# Changing an antibody against a DUF3768 protein, residue by residue

The target was a DUF3768 domain-containing protein from Sphingomonadales.

Target sequence: MINFAELTPEQKAAYVEKVAGLNDQLRANINSPAPNIVVMTQGILAMVDSNPIIAVARQMELMFIVGNYANFSEDNNPHGERDFGDFEWRGVRCYWKIDYYDRQTEWGSPDPSDPGVTCRVLTILRADEY

Starting antibody Fv, with heavy chain (HC) and light chain (LC) each numbered sequentially: VH: QVQLQESGPGLVKPSETLSLTCTVSGFPTASSRSHWVRQAPGKGLEWLGVISYYGLADYNTPFTSRLTISVDTSKNQFSLKLSSVTAADTAVYYCARDHHRIIIHWGQGTLVTVSS VL: EIVLTQSPDFQSVTPKEKVTITCRASQSVSNQLHWYQQKPDQSPKLLIKHASVLNSGIPSRFSGSGSGTDFTLTINSLEAEDAATYYCQQSRSTKWTFGQGTKLEIK

Backbone model:
Amino acid sequence: MINFAELTPEQKAAYVEKVAGLNDQLRANINSPAPNIVVMTQGILAMVDSNPIIAVARQMELMFIVGNYANFSEDNNPHGERDFGDFEWRGVRCYWKIDYYDRQTEWGSPDPSDPGVTCRVLTILRADEY
Amino acid sequence: QVQLQESGPGLVKPSETLSLTCTVSGFPTASSRSHWVRQAPGKGLEWLGVISYYGLADYNTPFTSRLTISVDTSKNQFSLKLSSVTAADTAVYYCARDHHRIIIHWGQGTLVTVSS
Amino acid sequence: EIVLTQSPDFQSVTPKEKVTITCRASQSVSNQLHWYQQKPDQSPKLLIKHASVLNSGIPSRFSGSGSGTDFTLTINSLEAEDAATYYCQQSRSTKWTFGQGTKLEIK
Repeated sequence: MINFAELTPEQKAAYVEKVAGLNDQLRANINSPAPNIVVMTQGILAMVDSNPIIAVARQMELMFIVGNYANFSEDNNPHGERDFGDFEWRGVRCYWKIDYYDRQTEWGSPDPSDPGVTCRVLTILRADEY
Repeated sequence: QVQLQESGPGLVKPSETLSLTCTVSGFPTASSRSHWVRQAPGKGLEWLGVISYYGLADYNTPFTSRLTISVDTSKNQFSLKLSSVTAADTAVYYCARDHHRIIIHWGQGTLVTVSS
Repeated sequence: EIVLTQSPDFQSVTPKEKVTITCRASQSVSNQLHWYQQKPDQSPKLLIKHASVLNSGIPSRFSGSGSGTDFTLTINSLEAEDAATYYCQQSRSTKWTFGQGTKLEIK
């Protein structure tokens, strides 16, 4: 357990950037996330298609948008963790978010900067589902 | 859904430490932040500080020397300690929680009176 | 520190009237400005988030506008239950700040 009270501002910033870097890595590897998890909500799944070819194409487009997301600003990323973003897809406002769990996904991670004790869960959802 | 409940003593003597706990119902996710806000009688809302679920805190500047916010992730709780209190610290204390700054929940508040 | 200044501090209003409350920020907060309603002995209740987005369950007579430094909360056709104190709050900074509040009373 890290004692943040004893860290300098520079050490706190370095910790936050390590967490953000791990979030970037999950997005960069969105199609091969293991041992982390990528999920889509029912609202997102309803936006693909009953035709399996169209469904695959739409899912690939969505994963590309999220994986390459870089529109971070002080407005949507004030804590510097790069763990949330919003985008428009097929005329609908959508979000992606990353949450940090322990390896069993039962509790929050004891240390989000340590992949050995963390399971990151990236969720793609419609804004109206949140 | 998510509910927040403040608990702690309603009366604290001057110069002592005010100690409050906020219990969050539901399983917290790692990207939430927990806040303390207070309101003196007849006055406006005053933000005190914030803590990430894993313990990284930030405080309103006037309180940096006497305020500590902490978290216990195993109990889904976070707490406030405000040392060296005076009558000016009499207020209703609220806990609040945001999740990715899109969802904001408030507790019901608890009055703390600083009096001899 | 981002200072939020509300106007007016107090207003006595008649039901069915349109009410406008303003909030001015000391520096740009983009759209990260939220409006709360607080009745006596109650927690603040979120009305408007991100300057203009009506929170779930809030009557459509409430609306918000603005960006940057100048923001407005509007109540179209005031109802008696709207007598309360209203606060703006910014989340552009990790350190939140609130306006001083605007109290509305019914004549």

All structures and binding effects here were computed, not measured.

## 1. LC S30R

LC S30, in CDR-L1, hydrogen-bonded to target D75. With arginine there, the antibody ended up binding worse in the prediction, and serine stayed.

The arginine formed a salt bridge with D75, but LC R92 stopped packing against target E74. The new pairing may have come at the expense of an existing one.

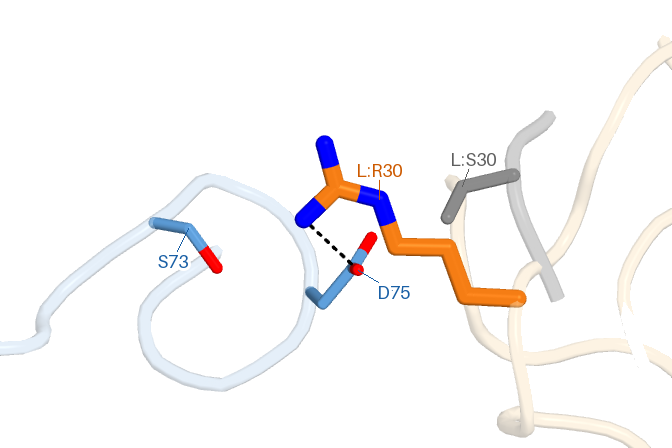
LC S30R beside target S73 and D75, with the old side chain gray, the new one orange and target residues blue. Only one of the repeated predictions is pictured each time, with dashes for its possible hydrogen bonds; the text follows the consensus of the predictions, so the two can differ.

## 2. LC T94A

LC T94, in CDR-L3, rested against target P78 and H79. As long as it carried alanine instead, the antibody was predicted to trail the starting design, though with some doubt. The change was dropped.

Alanine only grazed P78, and LC R92 again lost its packing against target E74. Threonine's extra bulk probably helped fill this spot.

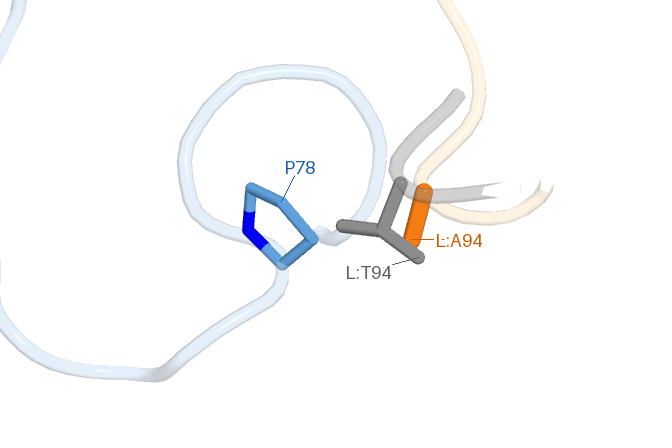
LC T94A near target P78, with the old binder laid onto the new pose.

## 3. LC Q32R

LC Q32, in CDR-L1, only brushed target D75. The arginine mutant's predicted engagement intensified, making it the best design so far.

Arginine lightly touched target D75, N76 and F84, while HC Y53 traded contact with target P112 for a hydrogen bond to the backbone of target Y100. Positive charge plausibly suited the acidic loop around D75, though such faint contacts explain little.

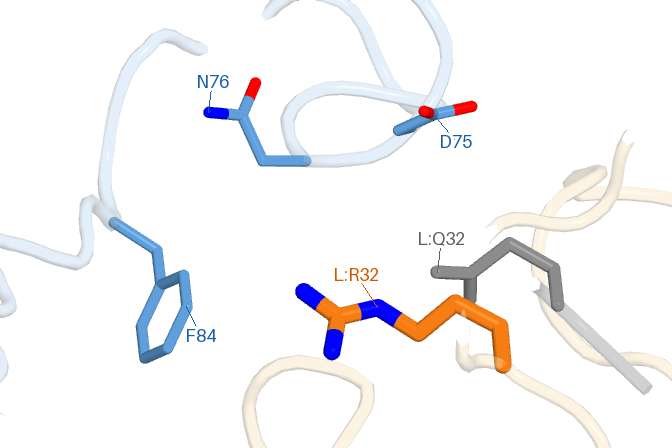
LC Q32R with target D75, N76 and F84.

## 4. LC R92Y

LC R92, in CDR-L3, lay against target E74 and D75 and formed salt bridges with both. With tyrosine, modelled binding ended up far worse, so arginine remained.

Tyrosine touched D75 but could make neither bridge, and HC R101 switched its own salt bridge from target D83 to D75. That apparently could not replace a charge that served two acids at once.

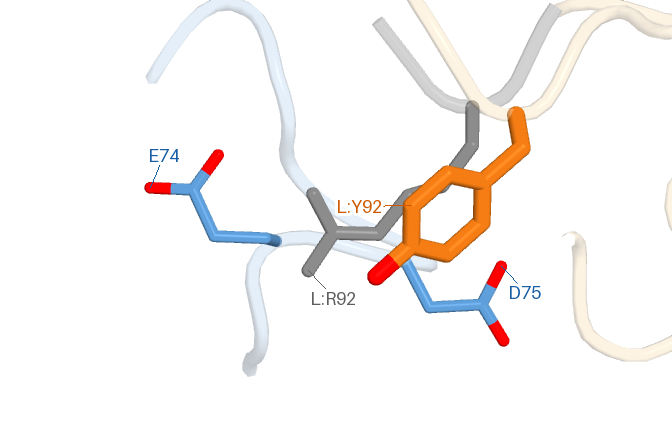
LC R92Y with target E74 and D75.

## 5. HC T29S

HC T29, in CDR-H1, had no stable target contact in the best design so far. With serine in its place, the antibody was expected to underperform, and the change was discarded.

Serine just reached target D99. Elsewhere, HC H99 lost a hydrogen bond to target Y130, and HC R101 its salt bridge to target D83. The branched threonine may have mattered indirectly, by shaping its loop.

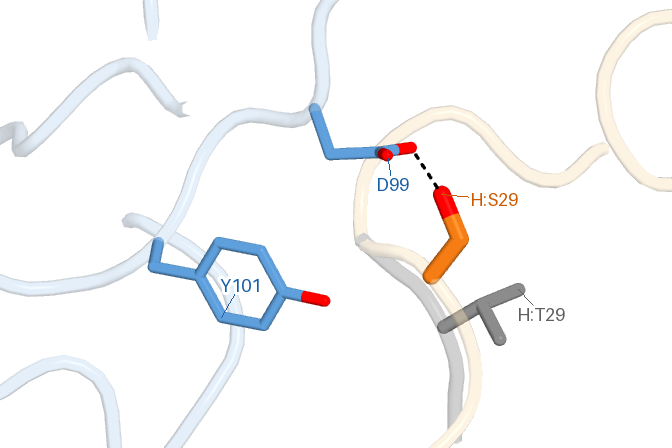
HC T29S near target D99 and Y101.

## 6. HC H99D

HC H99, in CDR-H3, leaned on target Y130 and hydrogen-bonded to it through both backbone and side chain. The aspartate mutant's computed engagement faded sharply, and histidine stayed.

Aspartate kept the packing and backbone bond but lost the side-chain bond. The larger problem was probably its negative charge, placed near the target's own D99.

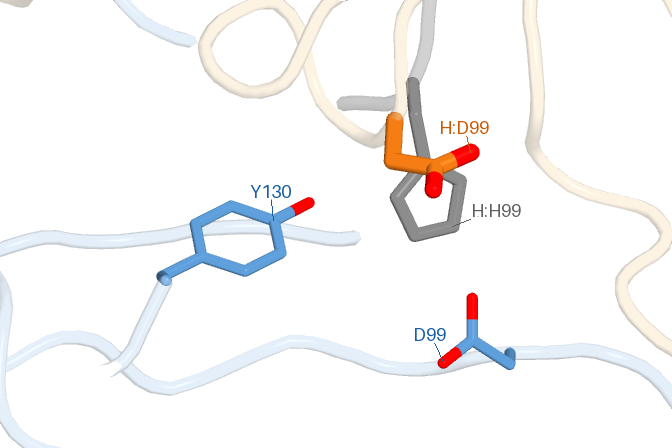
HC H99D with target D99 and Y130.

## 7. LC S52D

LC S52, in CDR-L2, made no lasting contact with the target. Changing it to aspartate left predicted binding worse, so the change was not kept.

Aspartate gained a salt bridge with target R93, and HC A30 and Y53 added packing. These gains do not explain the result, although the cost of stripping water from charged groups can outweigh a salt bridge.

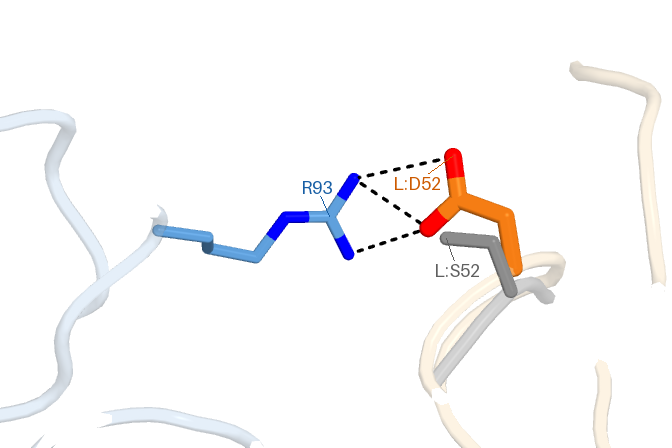
LC S52D near target R93, with the old binder laid onto the new pose.

## 8. HC Y53H

HC Y53, in CDR-H2, sat against target G108 and hydrogen-bonded to the backbone of target Y100 and S109. With histidine included, the antibody was predicted to outbind the best design so far, and the change joined LC Q32R.

Histidine kept the G108 contact and S109 bond, and packed against Y100 instead of bonding to it. HC S31 lost a hydrogen bond to target D99. The smaller polar ring may have fitted well enough to offset the lost bonds.

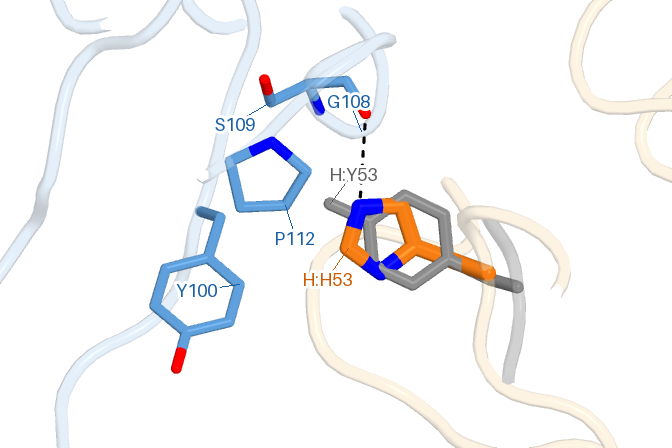
HC Y53H among target Y100, G108, S109 and P112.

## 9. HC A30S

HC A30, in CDR-H1, touched target Y101. The serine version ended up a weaker binder in the model, and alanine was retained.

Serine contacted both target Y100 and Y101, but gained no hydrogen bond. An unpartnered hydroxyl may have suited this aromatic surface less than a plain methyl group.

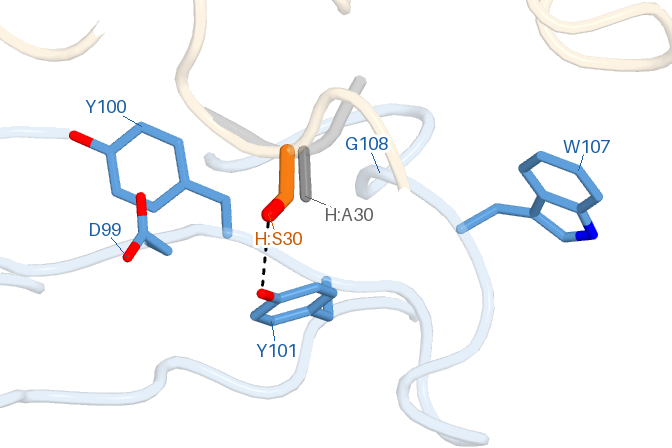
HC A30S with target D99, Y100, Y101, W107 and G108.

## 10. LC V53I

LC V53, in CDR-L2, rested on target A127. With isoleucine there, the antibody was expected to track the best design so far closely, and valine stayed.

Isoleucine reached target R93 as well as A127. One extra carbon presumably buried too little surface to matter.

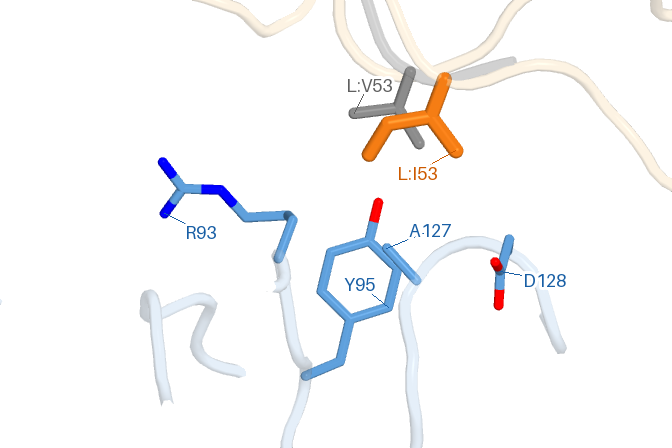
LC V53I with target R93, Y95, A127 and D128.

## 11. HC H99M

HC H99 now held target Y130 through packing and a backbone hydrogen bond. The methionine mutant's predicted engagement remained steady, and the change was not adopted.

Methionine kept only the backbone bond, while HC I102 gained contact with target Y95. Tolerance of this neutral side chain suggests that aspartate's charge, more than the missing ring, caused the earlier drop.

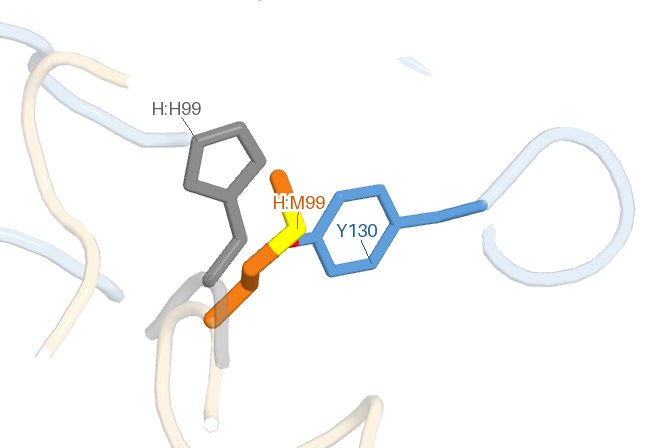
HC H99M beside target Y130.

## 12. LC S30R

With LC Q32R and HC Y53H in place, LC S30 only skimmed target D75. Given arginine here, the antibody ended up with about the same predicted binding, so serine remained.

The arginine packed against D75, LC R32 gained a salt bridge to that residue, and HC R101 bonded to its backbone. Neither test of this change helped, perhaps because LC R92 already paired with the same acid.

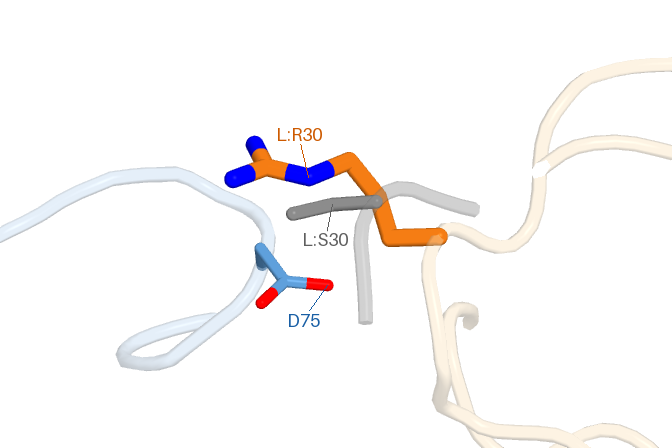
LC S30R beside target D75.

## 13. HC S31W

HC S31, in CDR-H1, touched target D99 and hydrogen-bonded to the backbone of target Y100. As long as tryptophan replaced it, the antibody fell behind in computed binding, and the change was dropped.

Tryptophan lay against target D99 and Y101 without that bond, and HC P28 lost contact with target W107. The site seemed to prefer a small hydrogen-bonding group to bulk.

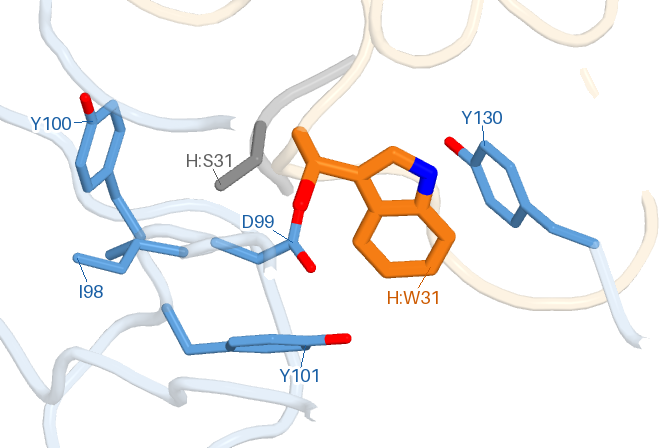
HC S31W with target I98, D99, Y100, Y101 and Y130.

## 14. HC Y54L

HC Y54, in CDR-H2, nestled against target F4, Y15 and P112 and hydrogen-bonded to target E81. The leucine mutant's predicted engagement fell steeply, so tyrosine stayed.

The mutant could not be placed reliably on the target, leaving its contacts unknown. Leucine lacks both the aromatic ring and the hydroxyl, and either loss could have contributed.

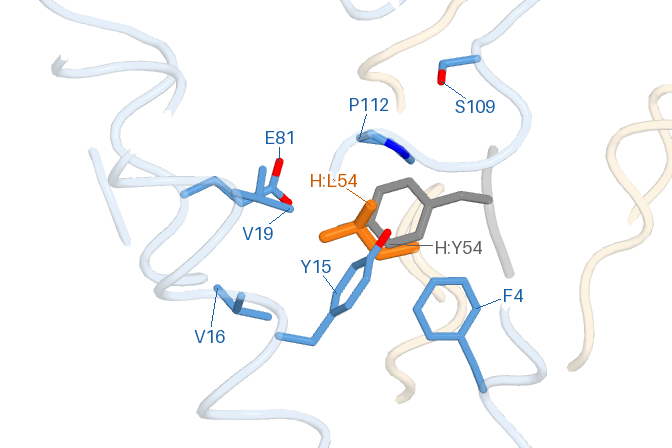
HC Y54L with target residues including F4, Y15, E81 and P112.

## 15. HC L56F

HC L56, also in CDR-H2, packed against target F4 and K12. With phenylalanine, predicted binding ended up much weaker, and leucine was kept.

The ring touched target K12 and V16 but left F4, and HC H53 came away from target G108. A larger, stiffer side chain may have pushed the loop out of place.

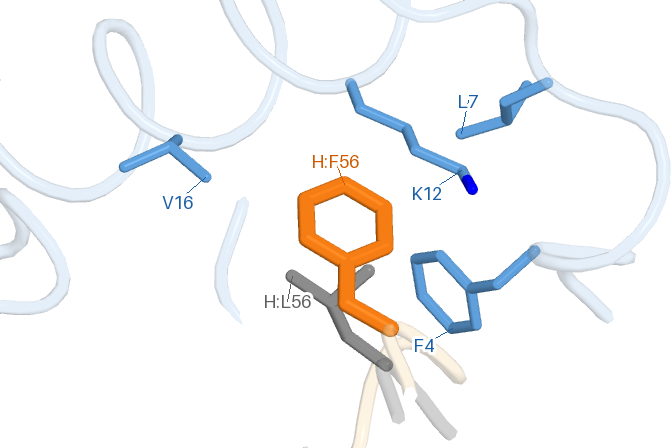
HC L56F with target F4, L7, K12 and V16.

## 16. LC N31L

LC N31, in CDR-L1, made glancing contact with target D86. With leucine included, the antibody was expected to outbind the best design so far, and the change was kept.

Leucine had no stable target contact itself. However, LC R32 gained a salt bridge with target D75, HC R101 bonded to that residue's backbone, and HC Y54 packed against target E81. The benefit was probably indirect, though the same D75 contacts had appeared in mutant 12 without a gain.

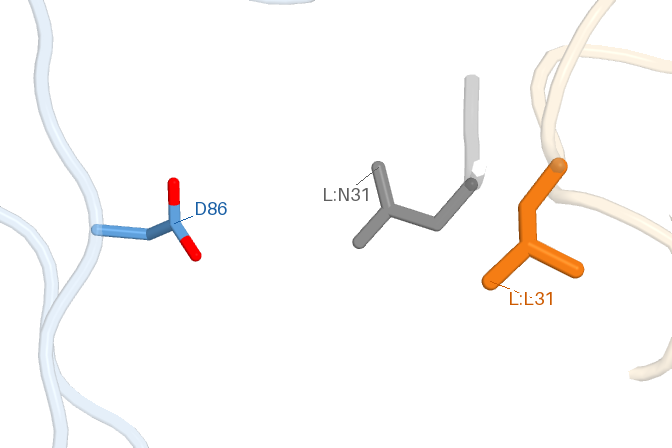
LC N31L near target D86.

## The final design

The best design overall combined LC Q32R, HC Y53H and LC N31L. It had a confidently modelled interface and was predicted to bind far better than the start.

Final sequence: VH: QVQLQESGPGLVKPSETLSLTCTVSGFPTASSRSHWVRQAPGKGLEWLGVISHYGLADYNTPFTSRLTISVDTSKNQFSLKLSSVTAADTAVYYCARDHHRIIIHWGQGTLVTVSS VL: EIVLTQSPDFQSVTPKEKVTITCRASQSVSLRLHWYQQKPDQSPKLLIKHASVLNSGIPSRFSGSGSGTDFTLTINSLEAEDAATYYCQQSRSTKWTFGQGTKLEIK

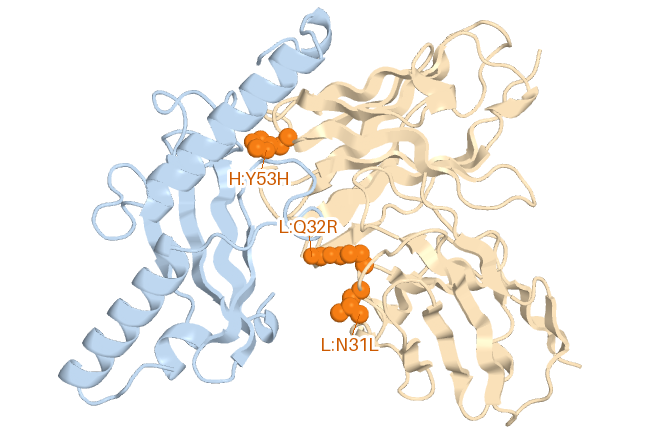
The final complex, with the target pale blue, the binder pale orange and the changed side chains as orange spheres.

## What this target wants

The predictions favored arginines at LC 32 and 92, facing the target's acidic E74 and D75 loop, and leucine over asparagine at LC 31. A further arginine at LC 30 did not help. In CDR-H2, they favored histidine at HC 53, tyrosine at HC 54 to span the target's aromatic patch and E81, and leucine at HC 56.

CDR-H3 also carried the modelled interface, with HC H100 bonding to target D83 and D99, and HC I102 and I103 covering target Y130, though none of the three was varied. CDR-H1 did best with its compact T29, A30 and S31, and LC 94 probably preferred threonine.

The predictions argued against aspartate at HC 99 or LC 52, bulky rings at HC 31 or 56, and giving up LC R92 or HC Y54.